Student: What catches my eye on this target, a Crp/Fnr family transcriptional regulator from Vibrio, is a phenylalanine on a helix, exposed enough for a binder to cover. Here are the two starting sequences.
Target: MNSPQTIADLFSLPIELVDLLLEHGSIQKVNSGDLLGEKGSDPKRLALILDGVFAVDNVDYDGVNRLVGLLGPGSSIFENPIIMSYKVSTVVESLTQSTVLLIPIAFAKQLLNTNLEFNQFLLRQQASKTLYFAQILYWSHEKEMDRKIHLMLTLLSDTVRSRSLPLSNEQLASILGMSRNSVSKALKTLESSGAIRLDKGMISLQKEMREPLK
Starting binder, a 65-residue minibinder: MKFTEEEVREQAEKFLEKIYENGGELDLEDIIEFFDGDLEYLFLGNASLYLMIRNGDPKVAFLFF

Predicted starting complex, target first:
């Protein structure tokens, strides 16, 4: 997973840029339950997820953190504070044994201003996260709860590049902005139909549900 | 700051309307173009959209908390 060509394919980057990132950065393993970065601090490094699943919490209006999404291989973390020179606002926790490529902030900022391919990379990363939120919002109006959750599980599976989602019912409810009771009921129905399999702390997608955004 | 808070809020509101109107046809290029291909504008728009969702903004009246 760590070869320059594998990384280039995963992030859709030119091999020359990947070589440069590897020259100035470092690959690190991250244990399940470990935090990446520190909320409230100046950003130190841009993270590119090579393997594993990360949970992202953010503060809402009342100052309470809520789980808002997952990130997986091919996604970046901490580009926002680098783009705007803003303190880290999120809590990012590894849900699995994970691997990341860490890029020093000074080098990432230099590339942002001098390398068009890197600038376009961060733009695509931001657009992907925006599309994620757009899809969450669009399907929030789906009235069939089983369909809504099935569509959302498919979205999360695509996002983390895995059909195995290390999520509890409570975590999924947080991501979807739904009551735990509604989520639990819908998951049982989806399991009965063979669409998913439920294990402790794990939701495994057996069948995808894909709809174009309406 | 390159963008005022009001400018970003207004663009985020227009983006919400676009989701309702063209939601099934949105892709990455649509989003990039909507925010002028500008990383700061897209970042600020995304942050504003996120806050609207979490704060129960009337335009997003819904099931998220």

Tutor: That is target Phe133. In the starting model, binder residues Asn46 and Tyr50 lie against it. Around it the target offers a mostly greasy helix face, with Ala127, Leu131, Ala134 and Leu137, and strands carrying Val68, Asp60 and Arg66. The binder covers this with three helices and a C-terminal tail. The structures are computed, and every verdict on binding is likewise a prediction, drawn from scoring a modelled interface, not a measurement.

Student: Let's start with helix 3 of the binder. What does a candidate with p.Glu40Phe do?

Tutor: It is expected to be a far weaker binder than the starting design, so Glu40 stays. Glu40 sits beside target Met84. With Phe there, the model no longer settles on a reliable placement, so no new contacts can be read. An aromatic ring next to methionine is not an obvious clash of chemistry, and the contacts leave the loss unexplained.

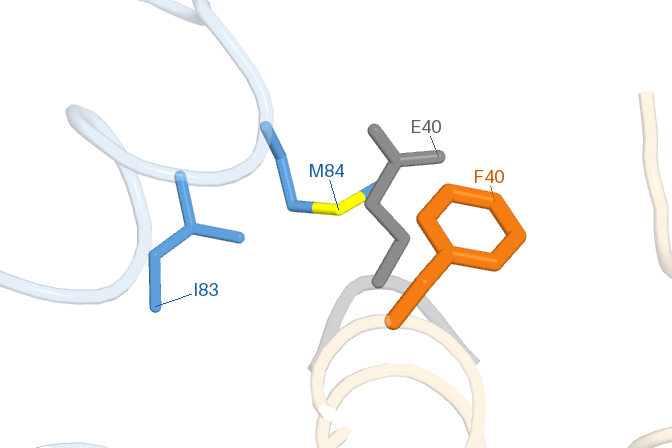
Close-up of p.Glu40Phe, with the old side chain in gray, the new one in orange and target residues Ile83 and Met84 in blue. In every panel, a dashed line is a polar contact in that particular model; the text goes by what most predictions agree on, which may be fewer bonds.

Student: Next is a triple mutation, p.Gly24Leu/p.Leu42Glu/p.Val60Leu: two loop positions and one in helix 3.

Tutor: A large predicted loss, and the working design is still the starting one. Gly24 and Val60 have no steady contact with the target beforehand, whereas Leu42 rests on target Gln126, Ala127 and Thr130. The triple mutant has no trustworthy modelled pose. A negative charge replacing a greasy side chain near Ala127 may contribute, but the three changes are not separated.

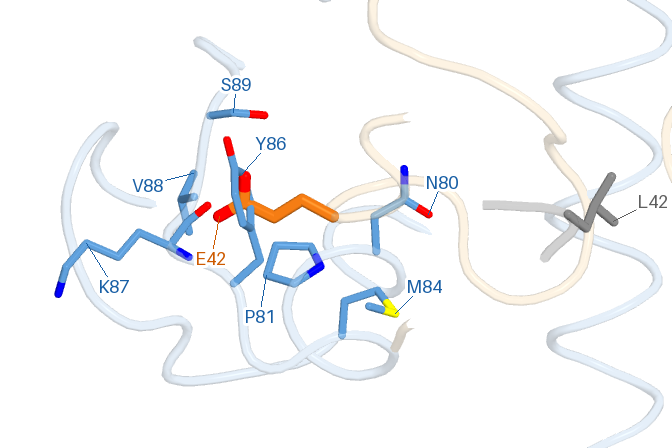
Close-up of p.Leu42Glu laid onto the earlier design's pose, near target residues Asn80, Pro81, Met84 and Tyr86.

Student: And p.Tyr50Leu/p.Arg54Lys/p.Phe65Tyr, with two changes in helix 3 and one in the tail?

Tutor: Predicted binding is reduced, so none of the three is kept. Leu50 still covers target Val68 and Phe133 but loses Asn58. Arg54 forms a salt bridge with target Asp60; Lys54 does not, and sits near the like charge of Arg66. Tyr65 gains contact with Asn80 and a backbone hydrogen bond to Ser89. The lost salt bridge could matter, though the blame cannot be assigned to one mutation.

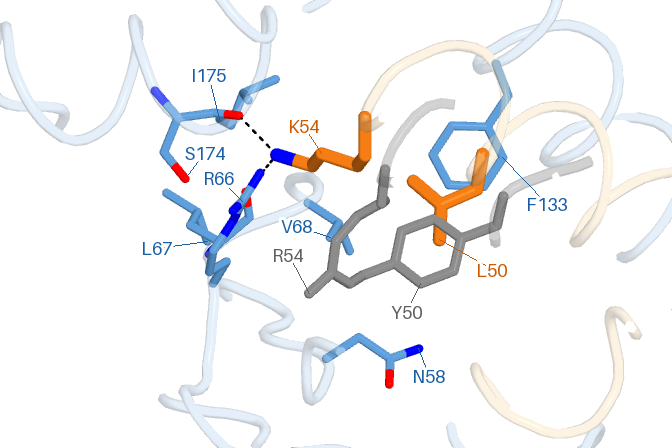
Close-up of p.Arg54Lys and p.Tyr50Leu, with target residues Asn58, Arg66, Val68 and Phe133.

Student: Moving to helix 2, what about p.Leu28Pro?

Tutor: This one is predicted to be harmful, and Leu28 remains. The leucine nestles against target Ala127, Ser128 and Leu131; the proline only grazes them, and the whole pose shifts. The likely reason is the loss of greasy bulk against Ala127 and Leu131, and proline is also a poor fit inside a helix.

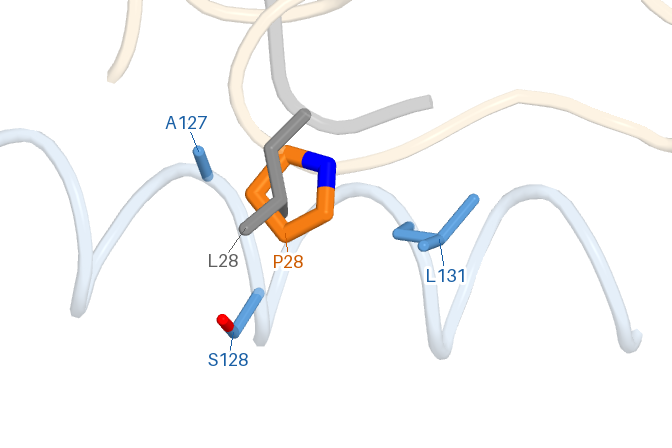
Close-up of p.Leu28Pro beside target residues Ala127, Ser128 and Leu131.

Student: Back in helix 3, how does p.Phe43Ile fare?

Tutor: It is expected to be a stronger binder, and Ile43 joins the working design. Phe43 touches target Asn80 and Met84. Ile43 keeps both and adds Ile83 and Gln126. A smaller, aliphatic side chain probably suits this patch better than a ring does. Since this is a single mutation, the predicted gain belongs to it.

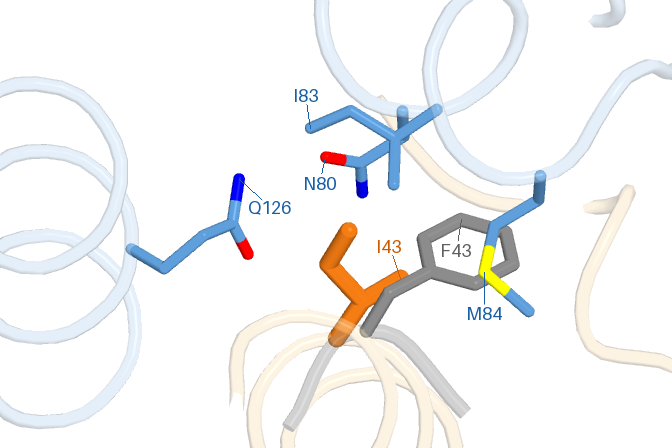
Close-up of p.Phe43Ile among target residues Asn80, Ile83, Met84 and Gln126.

Student: On that new working design, consider p.Tyr20Phe/p.Leu42Arg/p.Asn46Asp, which spans helices 1 and 3.

Tutor: Predicted binding drops sharply, and the triple is dropped. Before it, Tyr20 contacts target Tyr138 and hydrogen-bonds to the backbone of Leu137, Leu42 lies on Gln126 and Ala127, and Asn46 hydrogen-bonds to Gln126 and Thr130. Afterwards the model gives no dependable pose. Placing charges at 42 and 46 is a plausible cause, but this candidate alone cannot show which mutation matters.

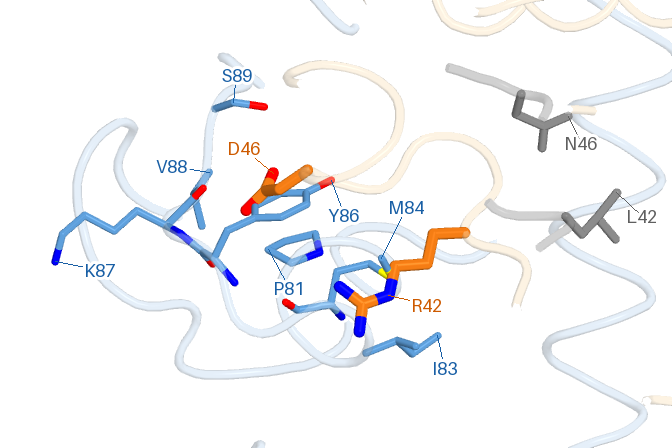
Close-up of p.Asn46Asp and p.Leu42Arg laid onto the earlier design's pose, near target residues Pro81, Ile83, Met84 and Tyr86.

Student: Then what does p.Tyr20Phe do by itself?

Tutor: Predicted binding is essentially unchanged, and Tyr20 stays. The hydrogen bond to the Leu137 backbone goes, but Phe20 still covers target Tyr138 and also reaches His141. The retained aromatic contact may offset the lost hydrogen bond. It also suggests that Tyr20Phe alone does not account for the triple mutant's collapse.

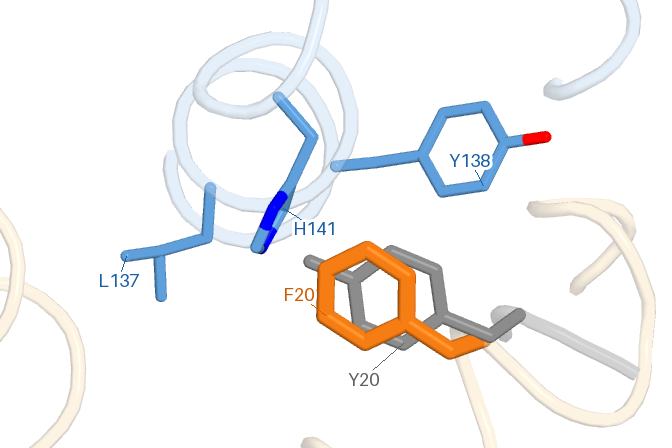
Close-up of p.Tyr20Phe with target residues Leu137, Tyr138 and His141.

Student: In the loop between helices 1 and 2, what about p.Glu25Pro?

Tutor: It looks harmless: the prediction barely moves, and Glu25 is retained. Glu25 touches target Pro212, while Pro25 leans on Leu131 and Gln135 instead. Elsewhere, Ile19 loses its contact with Ala134. One modest set of contacts replaces another, which may be why little changes.

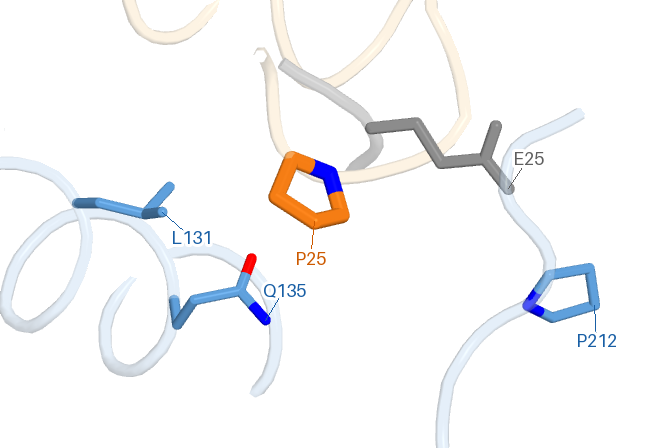
Close-up of p.Glu25Pro with target residues Leu131, Gln135 and Pro212.

Student: Now helix 3 again, with p.Asn46His.

Tutor: No real change is predicted, so Asn46 stays in the working design. His46 keeps hydrogen bonds to target Gln126 and Thr130 and still rests on Phe133, though the bond to the Gln126 backbone disappears. It gains contact with Lys129. Both side chains are polar and can hydrogen-bond, which probably explains the similar result.

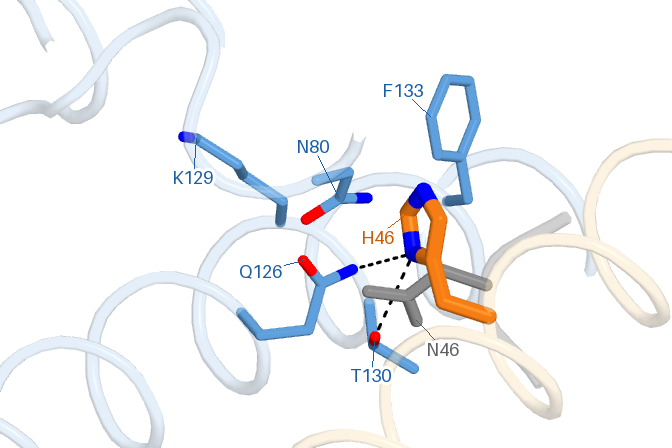
Close-up of p.Asn46His with target residues Asn80, Gln126, Lys129, Thr130 and Phe133.

Student: A turn further along that helix, what does p.Leu49His do?

Tutor: The candidate is predicted to bind about as well as the working design, which keeps Leu49. Both side chains lie against target Leu137. Swapping a greasy side chain for a more polar one might be expected to cost something here, but the maintained contact fits the flat prediction.

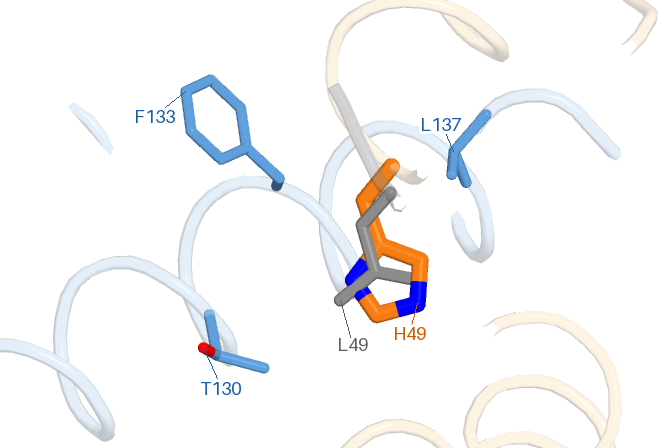
Close-up of p.Leu49His with target residues Thr130, Phe133 and Leu137.

Student: And p.Leu39Gln, at the start of helix 3?

Tutor: Again the prediction is level, and Leu39 is kept. Leu39 covers target Ile83, Leu122, Leu123 and Gln126. Gln39 holds on to Ile83 and Leu123 and forms a hydrogen bond to the backbone of Asn119. That new bond may compensate for lost greasy contact, although the pose also shifts, which blurs the comparison.

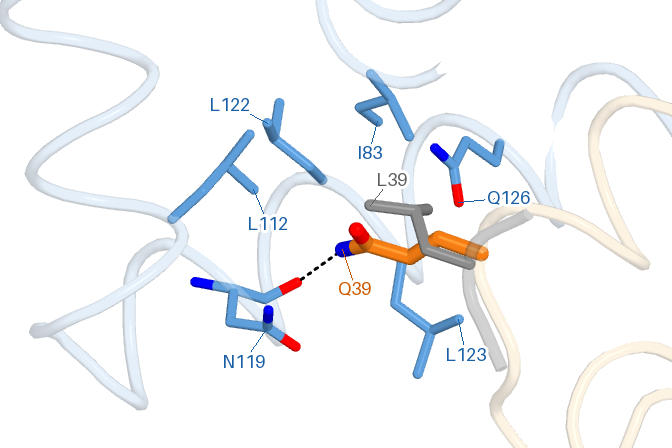
Close-up of p.Leu39Gln with target residues Ile83, Asn119, Leu122, Leu123 and Gln126.

Student: What about p.Phe62Ile, in the C-terminal tail?

Tutor: This mutation is predicted to boost binding, and Ile62 joins Ile43 in the working design. Oddly, Phe62 only brushes target Tyr86, and Ile62 has no steady contact at all. Contacts elsewhere are reshuffled, with some gained and others lost. They do not explain the gain.

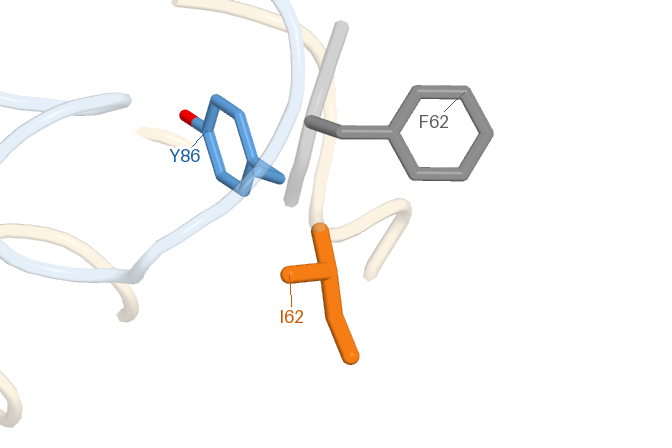
Close-up of p.Phe62Ile near target residue Tyr86.

Student: Next, p.Phe15Tyr/p.Tyr50Arg/p.Asn55Gln, which touches helix 1, helix 3 and the loop after it.

Tutor: It is expected to be a much weaker binder, and all three mutations are left out. Tyr15 keeps target Thr130 but loses Ala134. Arg50 keeps Phe133 but loses Val68. Position 55 has no steady contact either way, and the pose shifts. Putting a charge where an aromatic ring met Val68 is a reasonable suspect, but it is not isolated.

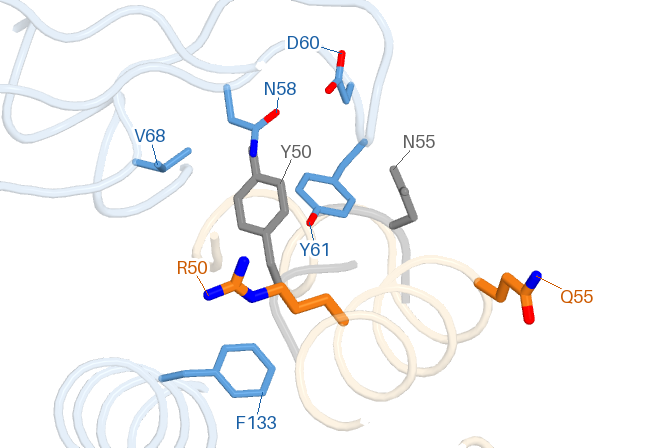
Close-up of p.Tyr50Arg and p.Asn55Gln with target residues Asn58, Asp60, Tyr61, Val68 and Phe133.

Student: Position 20 in helix 1 comes up again, now as p.Tyr20Glu.

Tutor: A predicted loss this time, so Tyr20 remains. In the current working design it covers target Tyr138 and His141 and hydrogen-bonds to His141. Glu20 merely skims Tyr138. Losing the aromatic ring probably matters, which fits the easy tolerance of phenylalanine here.

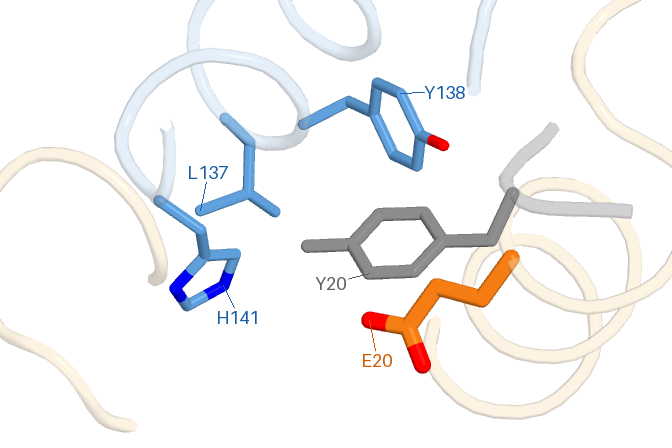
Close-up of p.Tyr20Glu with target residues Leu137, Tyr138 and His141.

Student: And p.Leu28Asp, back in helix 2?

Tutor: The mutation is predicted to diminish binding, and Leu28 stays. Asp28 still touches target Ala127 and hydrogen-bonds to Ser128, so contact is not abolished. As with proline, though, the greasy bulk is gone, and here a charge takes its place. The new hydrogen bond does not seem to make up for that.

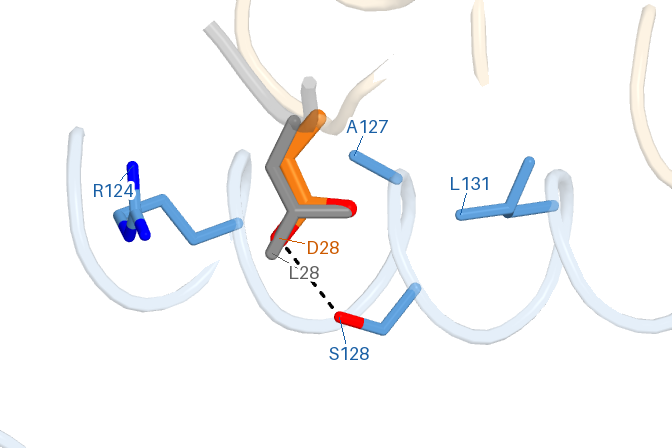
Close-up of p.Leu28Asp with target residues Arg124, Ala127, Ser128 and Leu131.

Student: Consider p.Gly37Asn/p.Asn46Ala/p.Phe64Leu: a loop, helix 3 and the tail.

Tutor: Predicted binding is improved, and all three enter the working design. Position 37 only skirts target Leu123 before and after. Ala46 gives up hydrogen bonds to Thr130 and the Lys129 backbone but still meets Thr130 and Phe133. Leu64 newly covers Val68 and Phe133, and its backbone hydrogen bond moves from Ser89 to Asn80. The added greasy contact may help, yet the gain belongs to the trio.

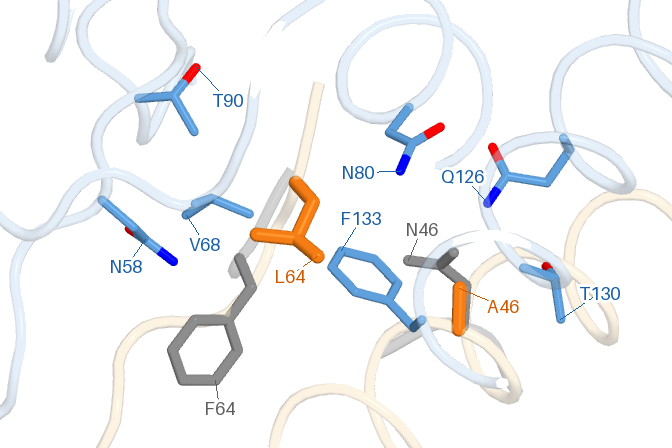
Close-up of p.Phe64Leu and p.Asn46Ala with target residues Val68, Asn80, Thr130 and Phe133.

Student: On this version, what does p.Ile31Val do in helix 2?

Tutor: It changes almost nothing in the prediction, and Ile31 is kept. Val31 still touches target Ala127 but no longer Leu131, while Phe35 picks up Thr130. The two side chains are both greasy and differ little in size, which likely accounts for the small effect.

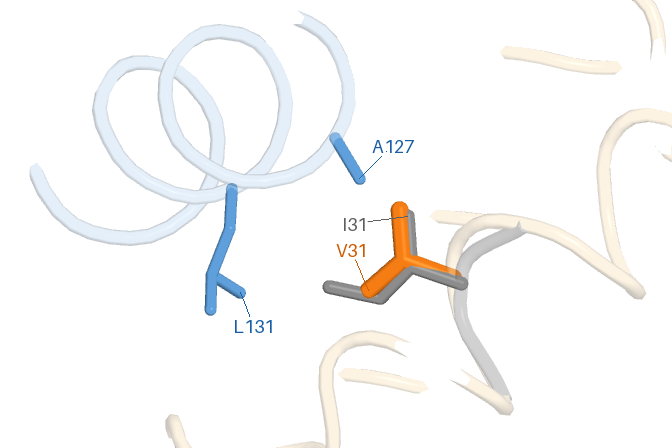
Close-up of p.Ile31Val with target residues Ala127 and Leu131.

Student: And p.Tyr20Glu once more, now alongside Ala46 and Leu64?

Tutor: Here it is predicted to be harmless, neither better nor worse, and Tyr20 stays. Glu20 keeps its contact with target Tyr138 this time, which may be why the earlier loss does not recur. The same mutation can read differently as its surroundings change.

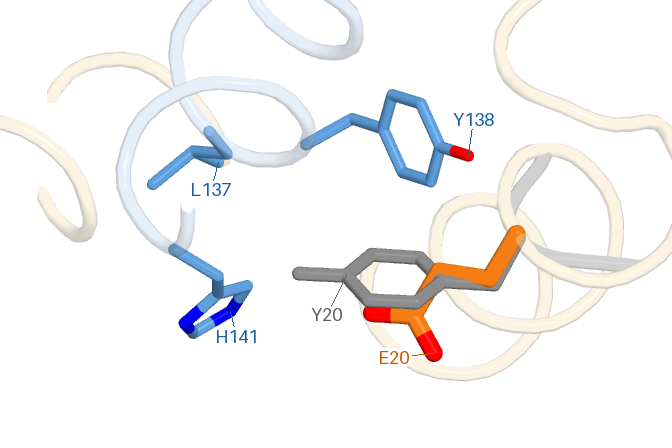
Close-up of p.Tyr20Glu with target residues Leu137, Tyr138 and His141.

Student: So which design comes out best overall?

Tutor: The one carrying p.Phe43Ile/p.Phe62Ile/p.Gly37Asn/p.Asn46Ala/p.Phe64Leu. It is predicted to bind far more strongly than the starting design, with a confidently modelled interface, though whether it binds in reality is unknown.
Best design: MKFTEEEVREQAEKFLEKIYENGGELDLEDIIEFFDNDLEYLILGAASLYLMIRNGDPKVAILLF

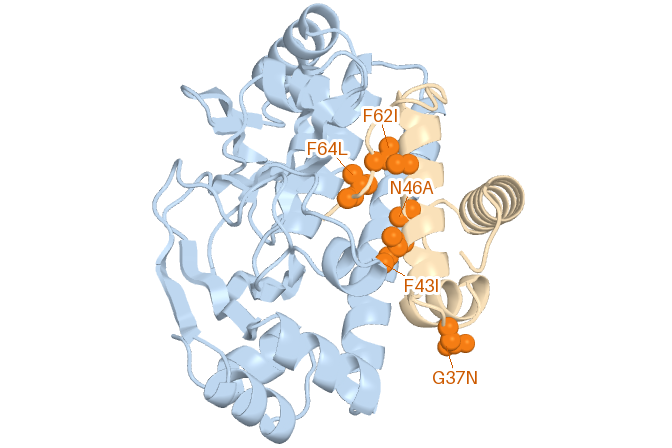
The whole final complex, with the target in pale blue, the binder in pale orange and the side chains that differ from the start as orange spheres.

Student: What, then, does this target want from a binder?

Tutor: The predictions favor greasy side chains over the helix face around Ala127, Thr130, Phe133 and Leu137. Binder position 28 is the clearest case: leucine is preferred, and both proline and aspartate cost binding. Position 43, facing Ile83 and Met84, favors isoleucine over phenylalanine. Position 62 does too, for reasons the contacts don't show.

Around Phe133 and Val68, the best model uses Tyr50, Leu64 and Phe65. Replacing Tyr50 accompanies a loss both times, but always with other mutations, so keeping it is prudent rather than proven. Leu64 and Ala46 arrive in a helpful trio, so their separate worth is open.

Student: And what should I avoid?

Tutor: The predictions disfavor phenylalanine at 40. They also give reason for caution about charge at 42, where glutamate and arginine each appear in a badly failing combination, neither tested alone. Position 20 accepts phenylalanine, while glutamate there depends on context. Single swaps at 25, 31, 39 and 49 look neutral, as does histidine at 46, so those positions offer some freedom. Finally, don't count on the salt bridge to Asp60: the best model lacks it, and leaves Arg54 near the target's Arg66.